User: The surface this nanobody covers on the septation protein SpoVG, from an unclassified Candidatus Omnitrophota bacterium, takes in the N-terminal strand, the final helix and the C-terminal residue.

Target: MIEVVRLFKCEGEGNIKAYADVQVAGEVIIKGLRVIAGESGLFVGMPANKSKKDGKYYDIVIFQGDSKKILEDAVLTAYKAE

Starting nanobody: EVQLVESGGGLVRAGGSLRLSCAASLRLLVIVILGMGWFRQDPGKEREFVAAIKRFSGRTSYPDSVKGRFTISKDNARNAVYLQMNNLKPEDTAVYYCAVRGYNPLTGEIPIYWGQGTQVTVSS

Predicted structure:
Amino acid sequence: MIEVVRLFKCEGEGNIKAYADVQVAGEVIIKGLRVIAGESGLFVGMPANKSKKDGKYYDIVIFQGDSKKILEDAVLTAYKAE
Amino acid sequence: EVQLVESGGGLVRAGGSLRLSCAASLRLLVIVILGMGWFRQDPGKEREFVAAIKRFSGRTSYPDSVKGRFTISKDNARNAVYLQMNNLKPEDTAVYYCAVRGYNPLTGEIPIYWGQGTQVTVSS
């Protein structure tokens, strides 16, 4: 259902450690997922747009329920294996 | 289920070359391929690591016994891995196995999948 199809580790400072692309249901590729170092460890940030109104980022792809955890675990596992 | 199909083995004289190929079939499985590689085994001995390549970065790894003579490469679109073996020596004679390290998101496990092996024989 969810397949990591690209992963690129970042060099440099900051809490973004990698970018990843995932394929969903063999049909849809979602690009630009981020592996982020947070206070409680690594997590996956979804693709987001920057609001012109307040300069904040808002997710444009949302996975709900167990699908979010499945996606996160797949991306983080691929990141850690590289 | 993951199926690995090796090809390219055979008989070759010392100093010669062979190219092994392995393709993974993932038709009914949702797994994340993390890396692919080659191992070899003499009868009665443990399998010996020969070469590995990372799925995404393409970083390679070799033991000293084959470094400079063997080259691993991949084709992610075909889920395939290749081993170019140059300057073969009689001590390279073994059954060569393709290996895939895959994450199974349904179980959370990272098993290693093995091929059936292909014989490489290097004669003097």

How should I read changes to it?

Advisor: The structures and every effect on binding are computed predictions, not measurements. Numbering runs sequentially along each chain, without an antibody scheme. Changes are always in the binder, and each variant is compared with the reference, the best design so far.

User: In CDR2, F56 packs against target V4, V5, R6, L7 and E82, while P105 in CDR3 grazes target I70. Would F56Q/P105R bind better or worse?

Advisor: Far worse, by prediction, with no reliable pose. Losing the aromatic ring against the strand may be costly, but the new arginine could also contribute.

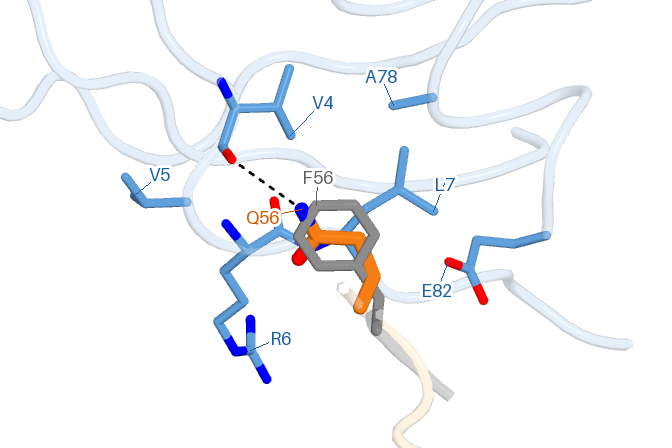
F56Q beside target V4 to L7, A78 and E82, with the old side chain gray, the new one orange and target residues blue. Throughout, dashed lines are the polar contacts of just the one model drawn; some don't hold up in repeat predictions, and the text doesn't count them.

User: Is L28K/F56Y worth synthesizing for tighter binding? L28 in CDR1 has no steady contact, and F56 lies against the target strand.

Advisor: Likely yes: it is predicted to bind better and becomes the reference. Y56 hydrogen-bonds to the backbone of target V4 and packs on A78, keeping its backbone bond to E82. K28 makes no steady contact either, so the likelier cause is tyrosine's hydroxyl, which adds a polar anchor without sacrificing the ring.

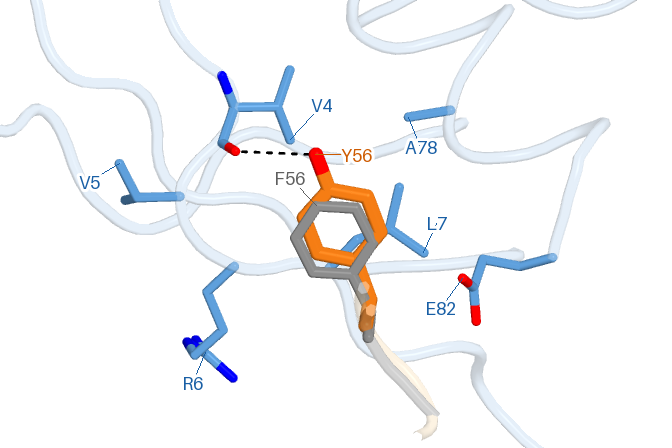
F56Y with target V4 to L7, A78 and E82.

User: K54 in CDR2 bonds to the backbone of target A81 and packs on E82. Y103 in CDR3 rests on target D73, A74 and T77. Does K54Q/Y103N gain or lose affinity?

Advisor: It loses much of its predicted affinity, and the model cannot place it confidently. Removing a positive charge near the acidic terminus or a ring from the helix could each be responsible.

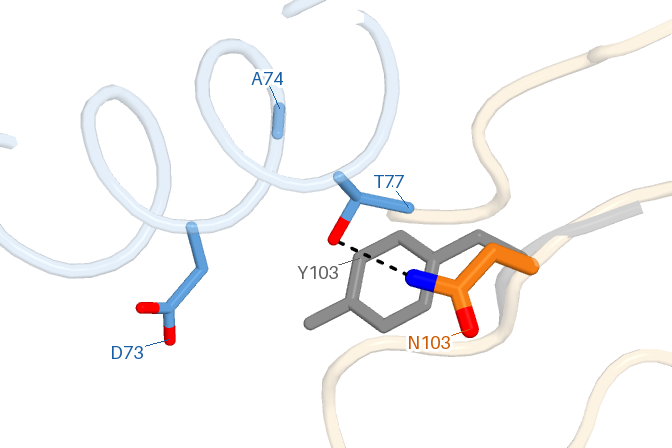
Y103N with target D73, A74 and T77.

User: Is Y103K alone, replacing that ring on the helix, a gain or a loss?

Advisor: Seemingly a large loss in the model. K103 forms a salt bridge with target D73 and a hydrogen bond to T77, but no longer packs on A74, and binder L34 loses target A78. Exposed polar bonds probably cannot repay the loss of broad aromatic packing.

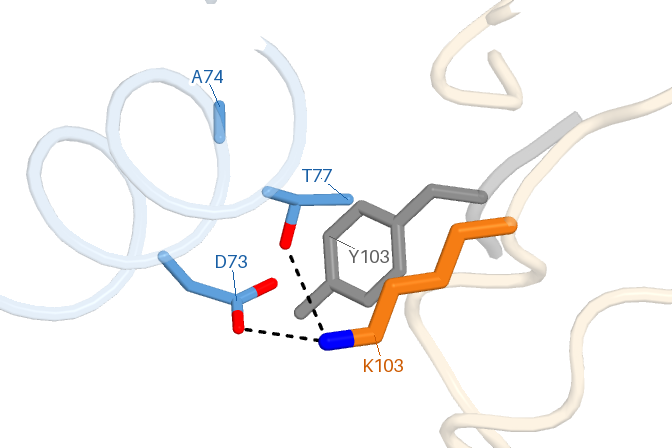
Y103K with target D73, A74 and T77.

User: K54D/Y56G changes the lysine beside target A81 and E82 and the tyrosine on the strand. Better, worse or tie?

Advisor: Worse, by a wide predicted margin, and without a dependable pose. Aspartate may repel target E82, while glycine leaves no side chain to cover the strand.

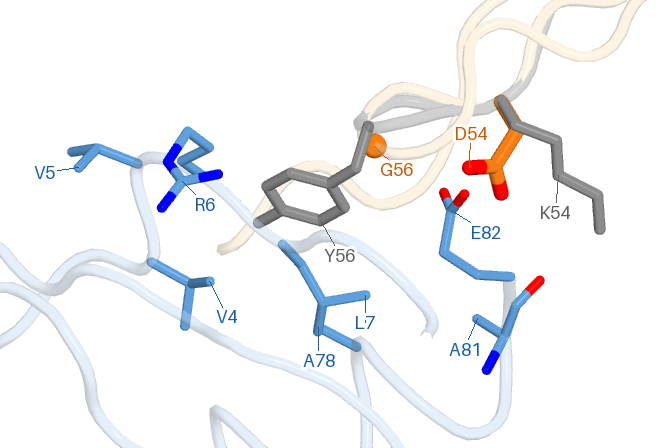
Y56G and K54D laid onto the reference pose, with target V4 to L7, A81 and E82.

User: R55 in CDR2 makes a backbone hydrogen bond to target E82. Would R55N be preferred over the reference?

Advisor: No, the reference is predicted to bind better. N55 keeps that bond, so the contacts don't explain the drop. Arginine's charge may complement the acidic surface nearby, or it may help shape the loop.

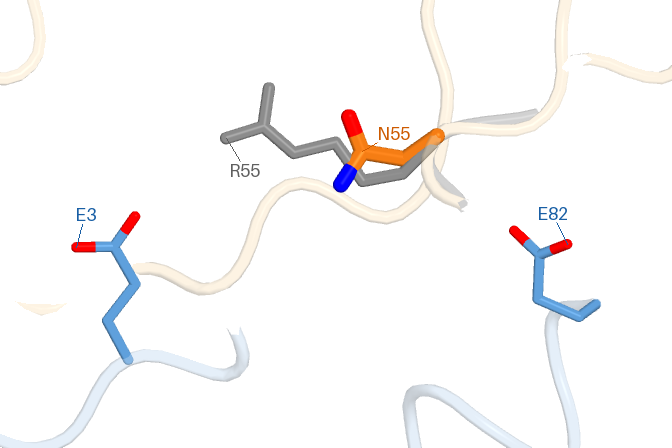
R55N with target E3 and E82.

User: Its neighbor S57 bonds to target E82 through both backbone and side chain. Would S57R bind better or worse?

Advisor: Worse, according to the prediction. R57 keeps the backbone bond and packs on target K9 and E82, but loses the side-chain bond and brings its positive charge close to K9. Repulsion and the missing hydroxyl probably both count.

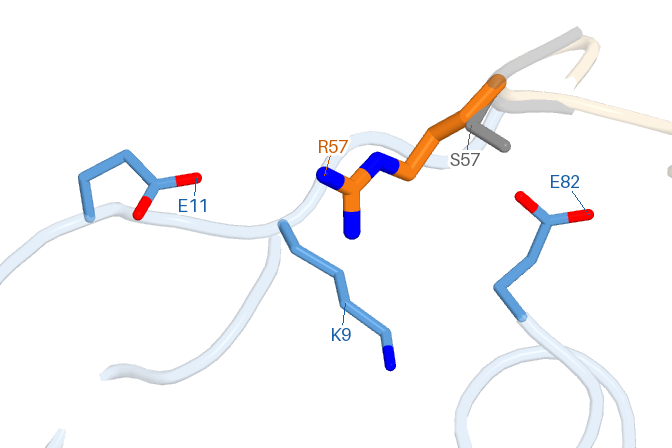
S57R with target K9, E11 and E82.

User: L29 in CDR1 has no steady contact, and I110 in CDR3 just brushes target T77. Is L29E/I110F worth making?

Advisor: Probably not; predicted binding is about the same, so the reference stays. E29 makes no steady contact. F110 packs on target T77 and binder P105 on I70, but binder L34 loses A78 and Y103 loses A74. The larger ring may simply trade one helix contact for another.

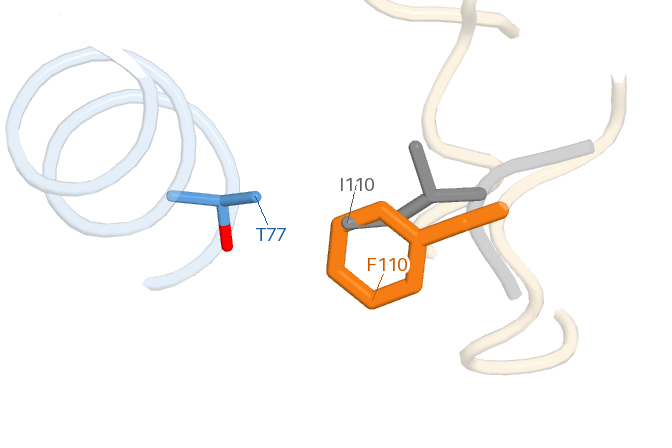
I110F with target T77.

User: S57 bonds to target E82, and R101 in CDR3 lightly touches target A81. Does S57A/R101F gain or lose affinity?

Advisor: It is expected to lose heavily, with no trustworthy pose. Alanine cannot make serine's side-chain bond, and phenylalanine removes a charge near the target's terminus. Their effects can't be separated here.

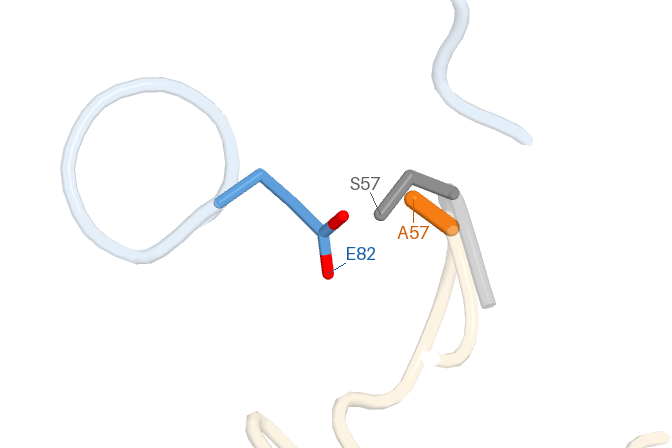
S57A with target E82.

User: Is K54L/Y56S a gain or a loss? K54 holds the end of the target helix, and Y56 covers the strand.

Advisor: Seemingly a major loss, as the prediction settles on no convincing pose. Leucine lacks lysine's hydrogen-bonding amine, and serine is probably too short to put its hydroxyl where tyrosine does.

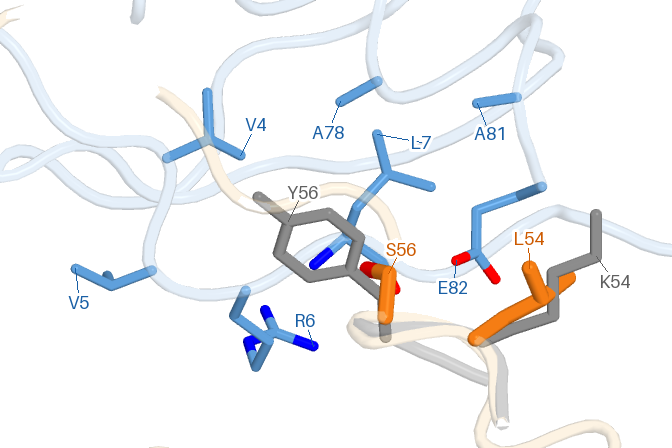
Y56S and K54L laid onto the reference pose, with target V4 to L7, A81 and E82.

User: In the reference's CDR1, L29 has no steady contact and V32 only skims target A74. Better, worse or tie for L29S/V32L?

Advisor: Better, as modelled, and this pair carries forward. L32 packs on target E3 and A74, while S29 grazes M1. Leucine's extra reach plausibly spans the gap between strand and helix, though the serine may help too.

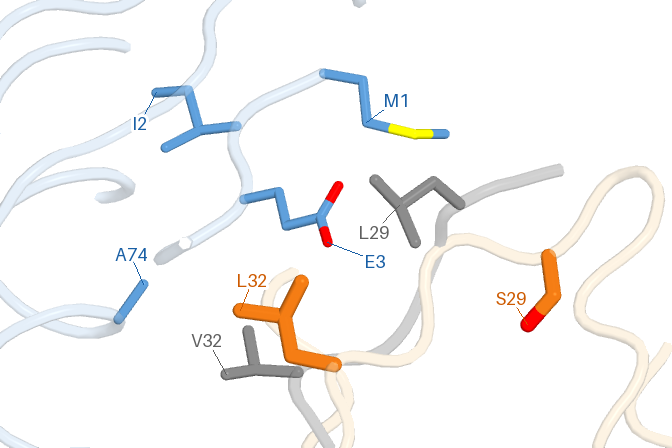
V32L and L29S with target M1, I2, E3 and A74.

User: R55 bonds to target E82 through its backbone, and R101 brushes target A81. Would R55H/R101S be preferred?

Advisor: No, the reference is far ahead in predicted binding, and the variant's placement is uncertain. Removing two positive charges may weaken attraction to the target's acidic end, although light or backbone-only contacts say little about the cause.

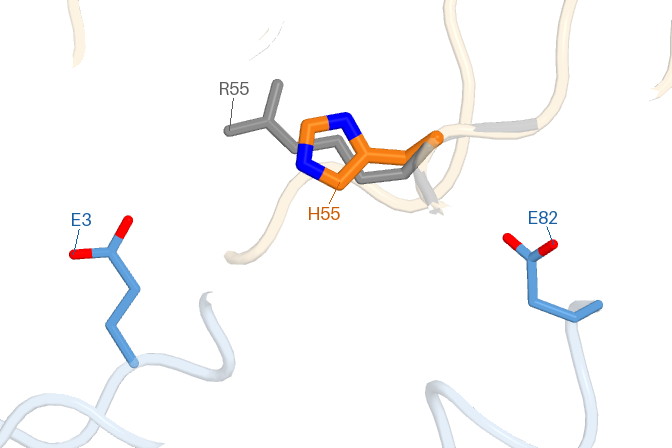
R55H with target E3 and E82.

User: Would V30I/R55N bind better or worse? V30 in CDR1 grazes target M1, and R55 has its backbone bond to target E82.

Advisor: Much worse in the prediction. I30 still grazes M1 and N55 keeps the bond, so the contacts offer no explanation. R55N is unfavorable alone in the earlier reference, which suggests it accounts for part of this.

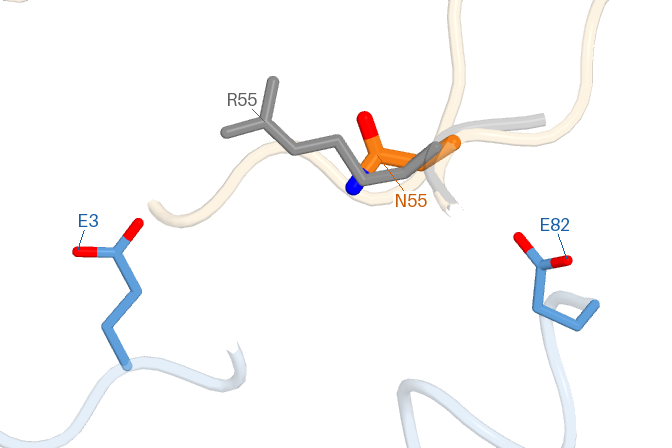
R55N with target E3 and E82.

User: Y56 covers the target strand and S57 grips target E82. Is Y56T/S57T worth synthesizing?

Advisor: No, it is predicted to bind far worse, and no clear pose emerges. Both positions keep a hydroxyl, but threonine cannot match tyrosine's surface, and its branch may crowd the turn at 57.

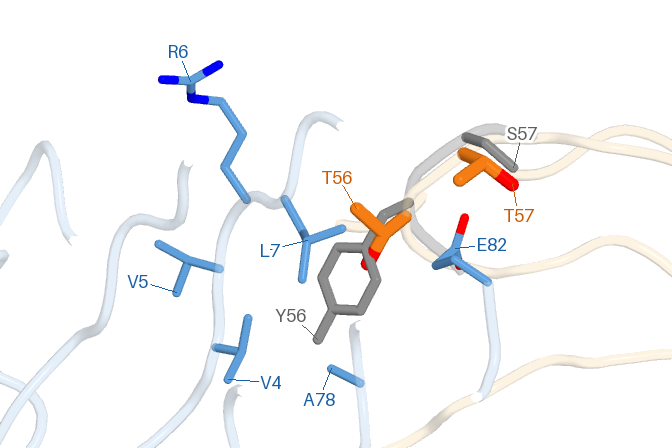
Y56T and S57T laid onto the reference pose, with target V4 to L7, A78 and E82.

User: P105 makes only glancing contact with target I70. Does P105M gain or lose affinity?

Advisor: It gains predicted affinity and becomes the reference. M105 lightly touches target M1, I2, I70 and A74, and binder L32 shifts from target E3 to V4. Flexible, nonpolar methionine probably suits this greasy patch where strand and helix meet.

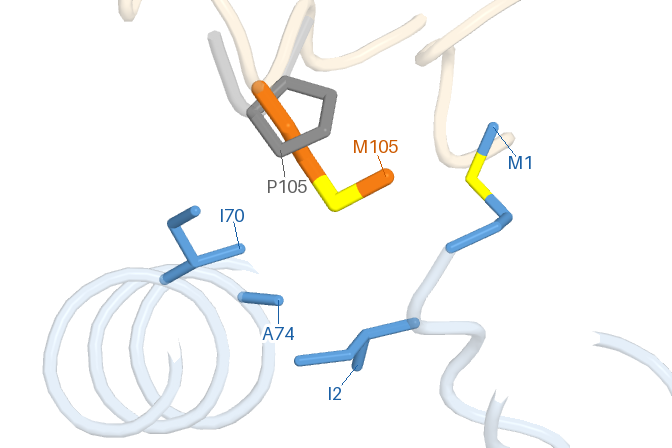
P105M with target M1, I2, I70 and A74.

User: L32 now packs on target V4 and A74, and Y56 spans the strand, A78 and E82. Is L32W/Y56L a gain or a loss?

Advisor: Seemingly a steep loss in computed binding. W32 adds target E3, but L56 gives up R6, L7, A78 and the hydrogen bond to V4. Binder L34 also loses target A78, and R55 its bond to E82. Hydrophobicity alone seems insufficient at 56, though tryptophan's bulk may share the blame.

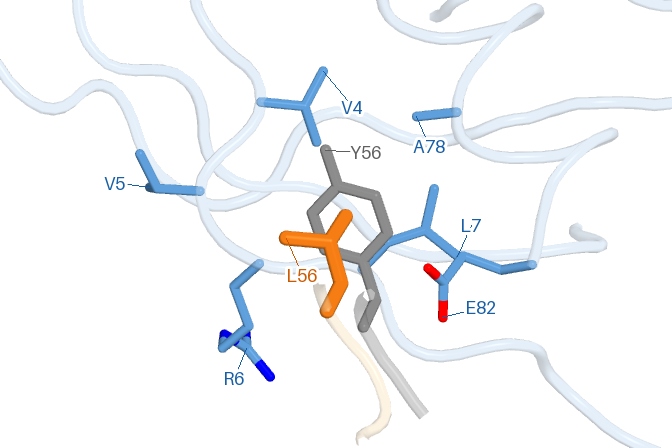
Y56L with target V4 to L7, A78 and E82.

User: L32 bridges target V4 and A74, and I110 brushes target T77. Better, worse or tie for L32V/I110D?

Advisor: Worse, with a large predicted drop. V32 only skims A74, and D110 has no steady contact. Binder Y103 picks up target D73 and M105 packs on I70, but that evidently doesn't compensate. The shorter side chain at 32 probably leaves a gap, and the added negative charge may hurt too.

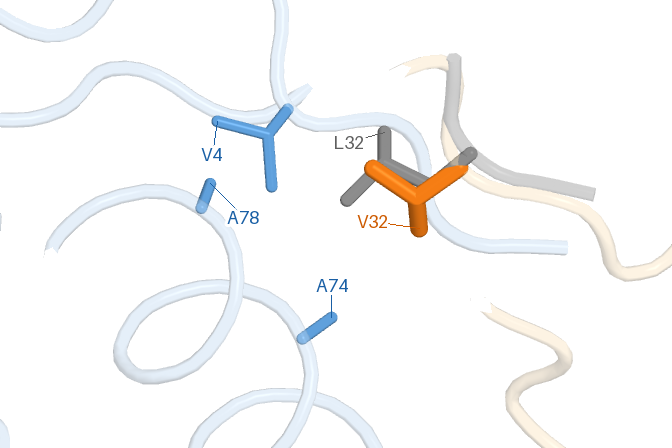
L32V with target V4, A74 and A78.

User: V30 packs on target M1, and L34 in CDR1 on target T77, A78 and A81. Would V30T/L34F be preferred?

Advisor: No, the reference is expected to bind far better. T30 loses steady contact, while F34 keeps leucine's partners. Binder L32 slides from target V4 to E3, and M105 packs on I2. The ring may displace neighboring packing, or polar threonine may suit M1 poorly.

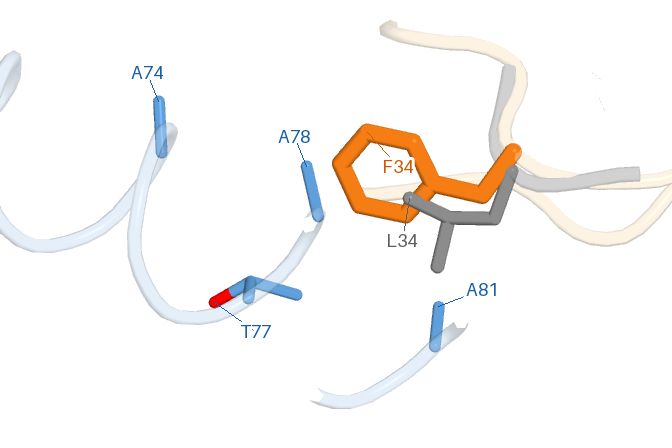
L34F with target A74, T77, A78 and A81.

User: Would L34V alone, at that same spot on the helix, bind better or worse?

Advisor: Worse, by prediction. V34 keeps only target A81, losing T77 and A78, although binder M105 gains packing on target I2. Valine is probably too short to lie along the helix.

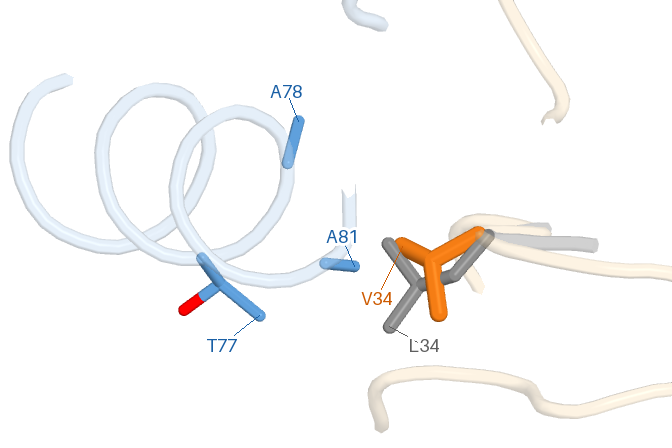
L34V with target T77, A78 and A81.

User: Which design comes out best overall?

Advisor: The one carrying L28K/L29S/V32L/F56Y/P105M. It is predicted to bind far better than the start, with a confidently modelled interface.

Final nanobody: EVQLVESGGGLVRAGGSLRLSCAASLRKSVILILGMGWFRQDPGKEREFVAAIKRYSGRTSYPDSVKGRFTISKDNARNAVYLQMNNLKPEDTAVYYCAVRGYNMLTGEIPIYWGQGTQVTVSS

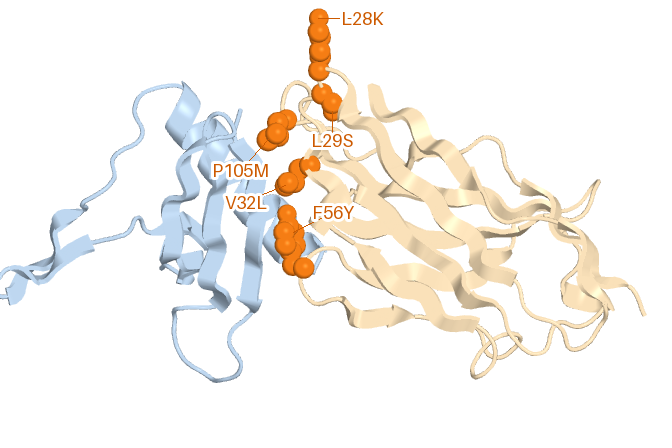
The whole final complex, target pale blue and binder pale orange, with side chains that differ from the start as orange spheres.

User: What does this target want from a binder?

Advisor: The predictions favor nonpolar cover across its strand and helix, with hydrogen bonds around its C-terminus. In CDR2, they favor Y56, which packs along target V4 to L7 and bonds to V4's backbone. Around it, K54 bonds to target A81, and R55 and S57 to E82.

On the helix, they favor the ring of Y103 over target A74 and T77, and medium-sized hydrophobic side chains: L34 on T77, A78 and A81, L32 between V4 and A74, and M105 near I2 and I70. Binder V30 covers target M1.

They disfavor lysine at 103 despite its salt bridge, arginine at 57 beside target K9, asparagine at 55 and the shorter valine at 34. Every variant that removes the ring at 56 or the lysine at 54 also fares badly, though each carries a second change, so those preferences are less firmly isolated.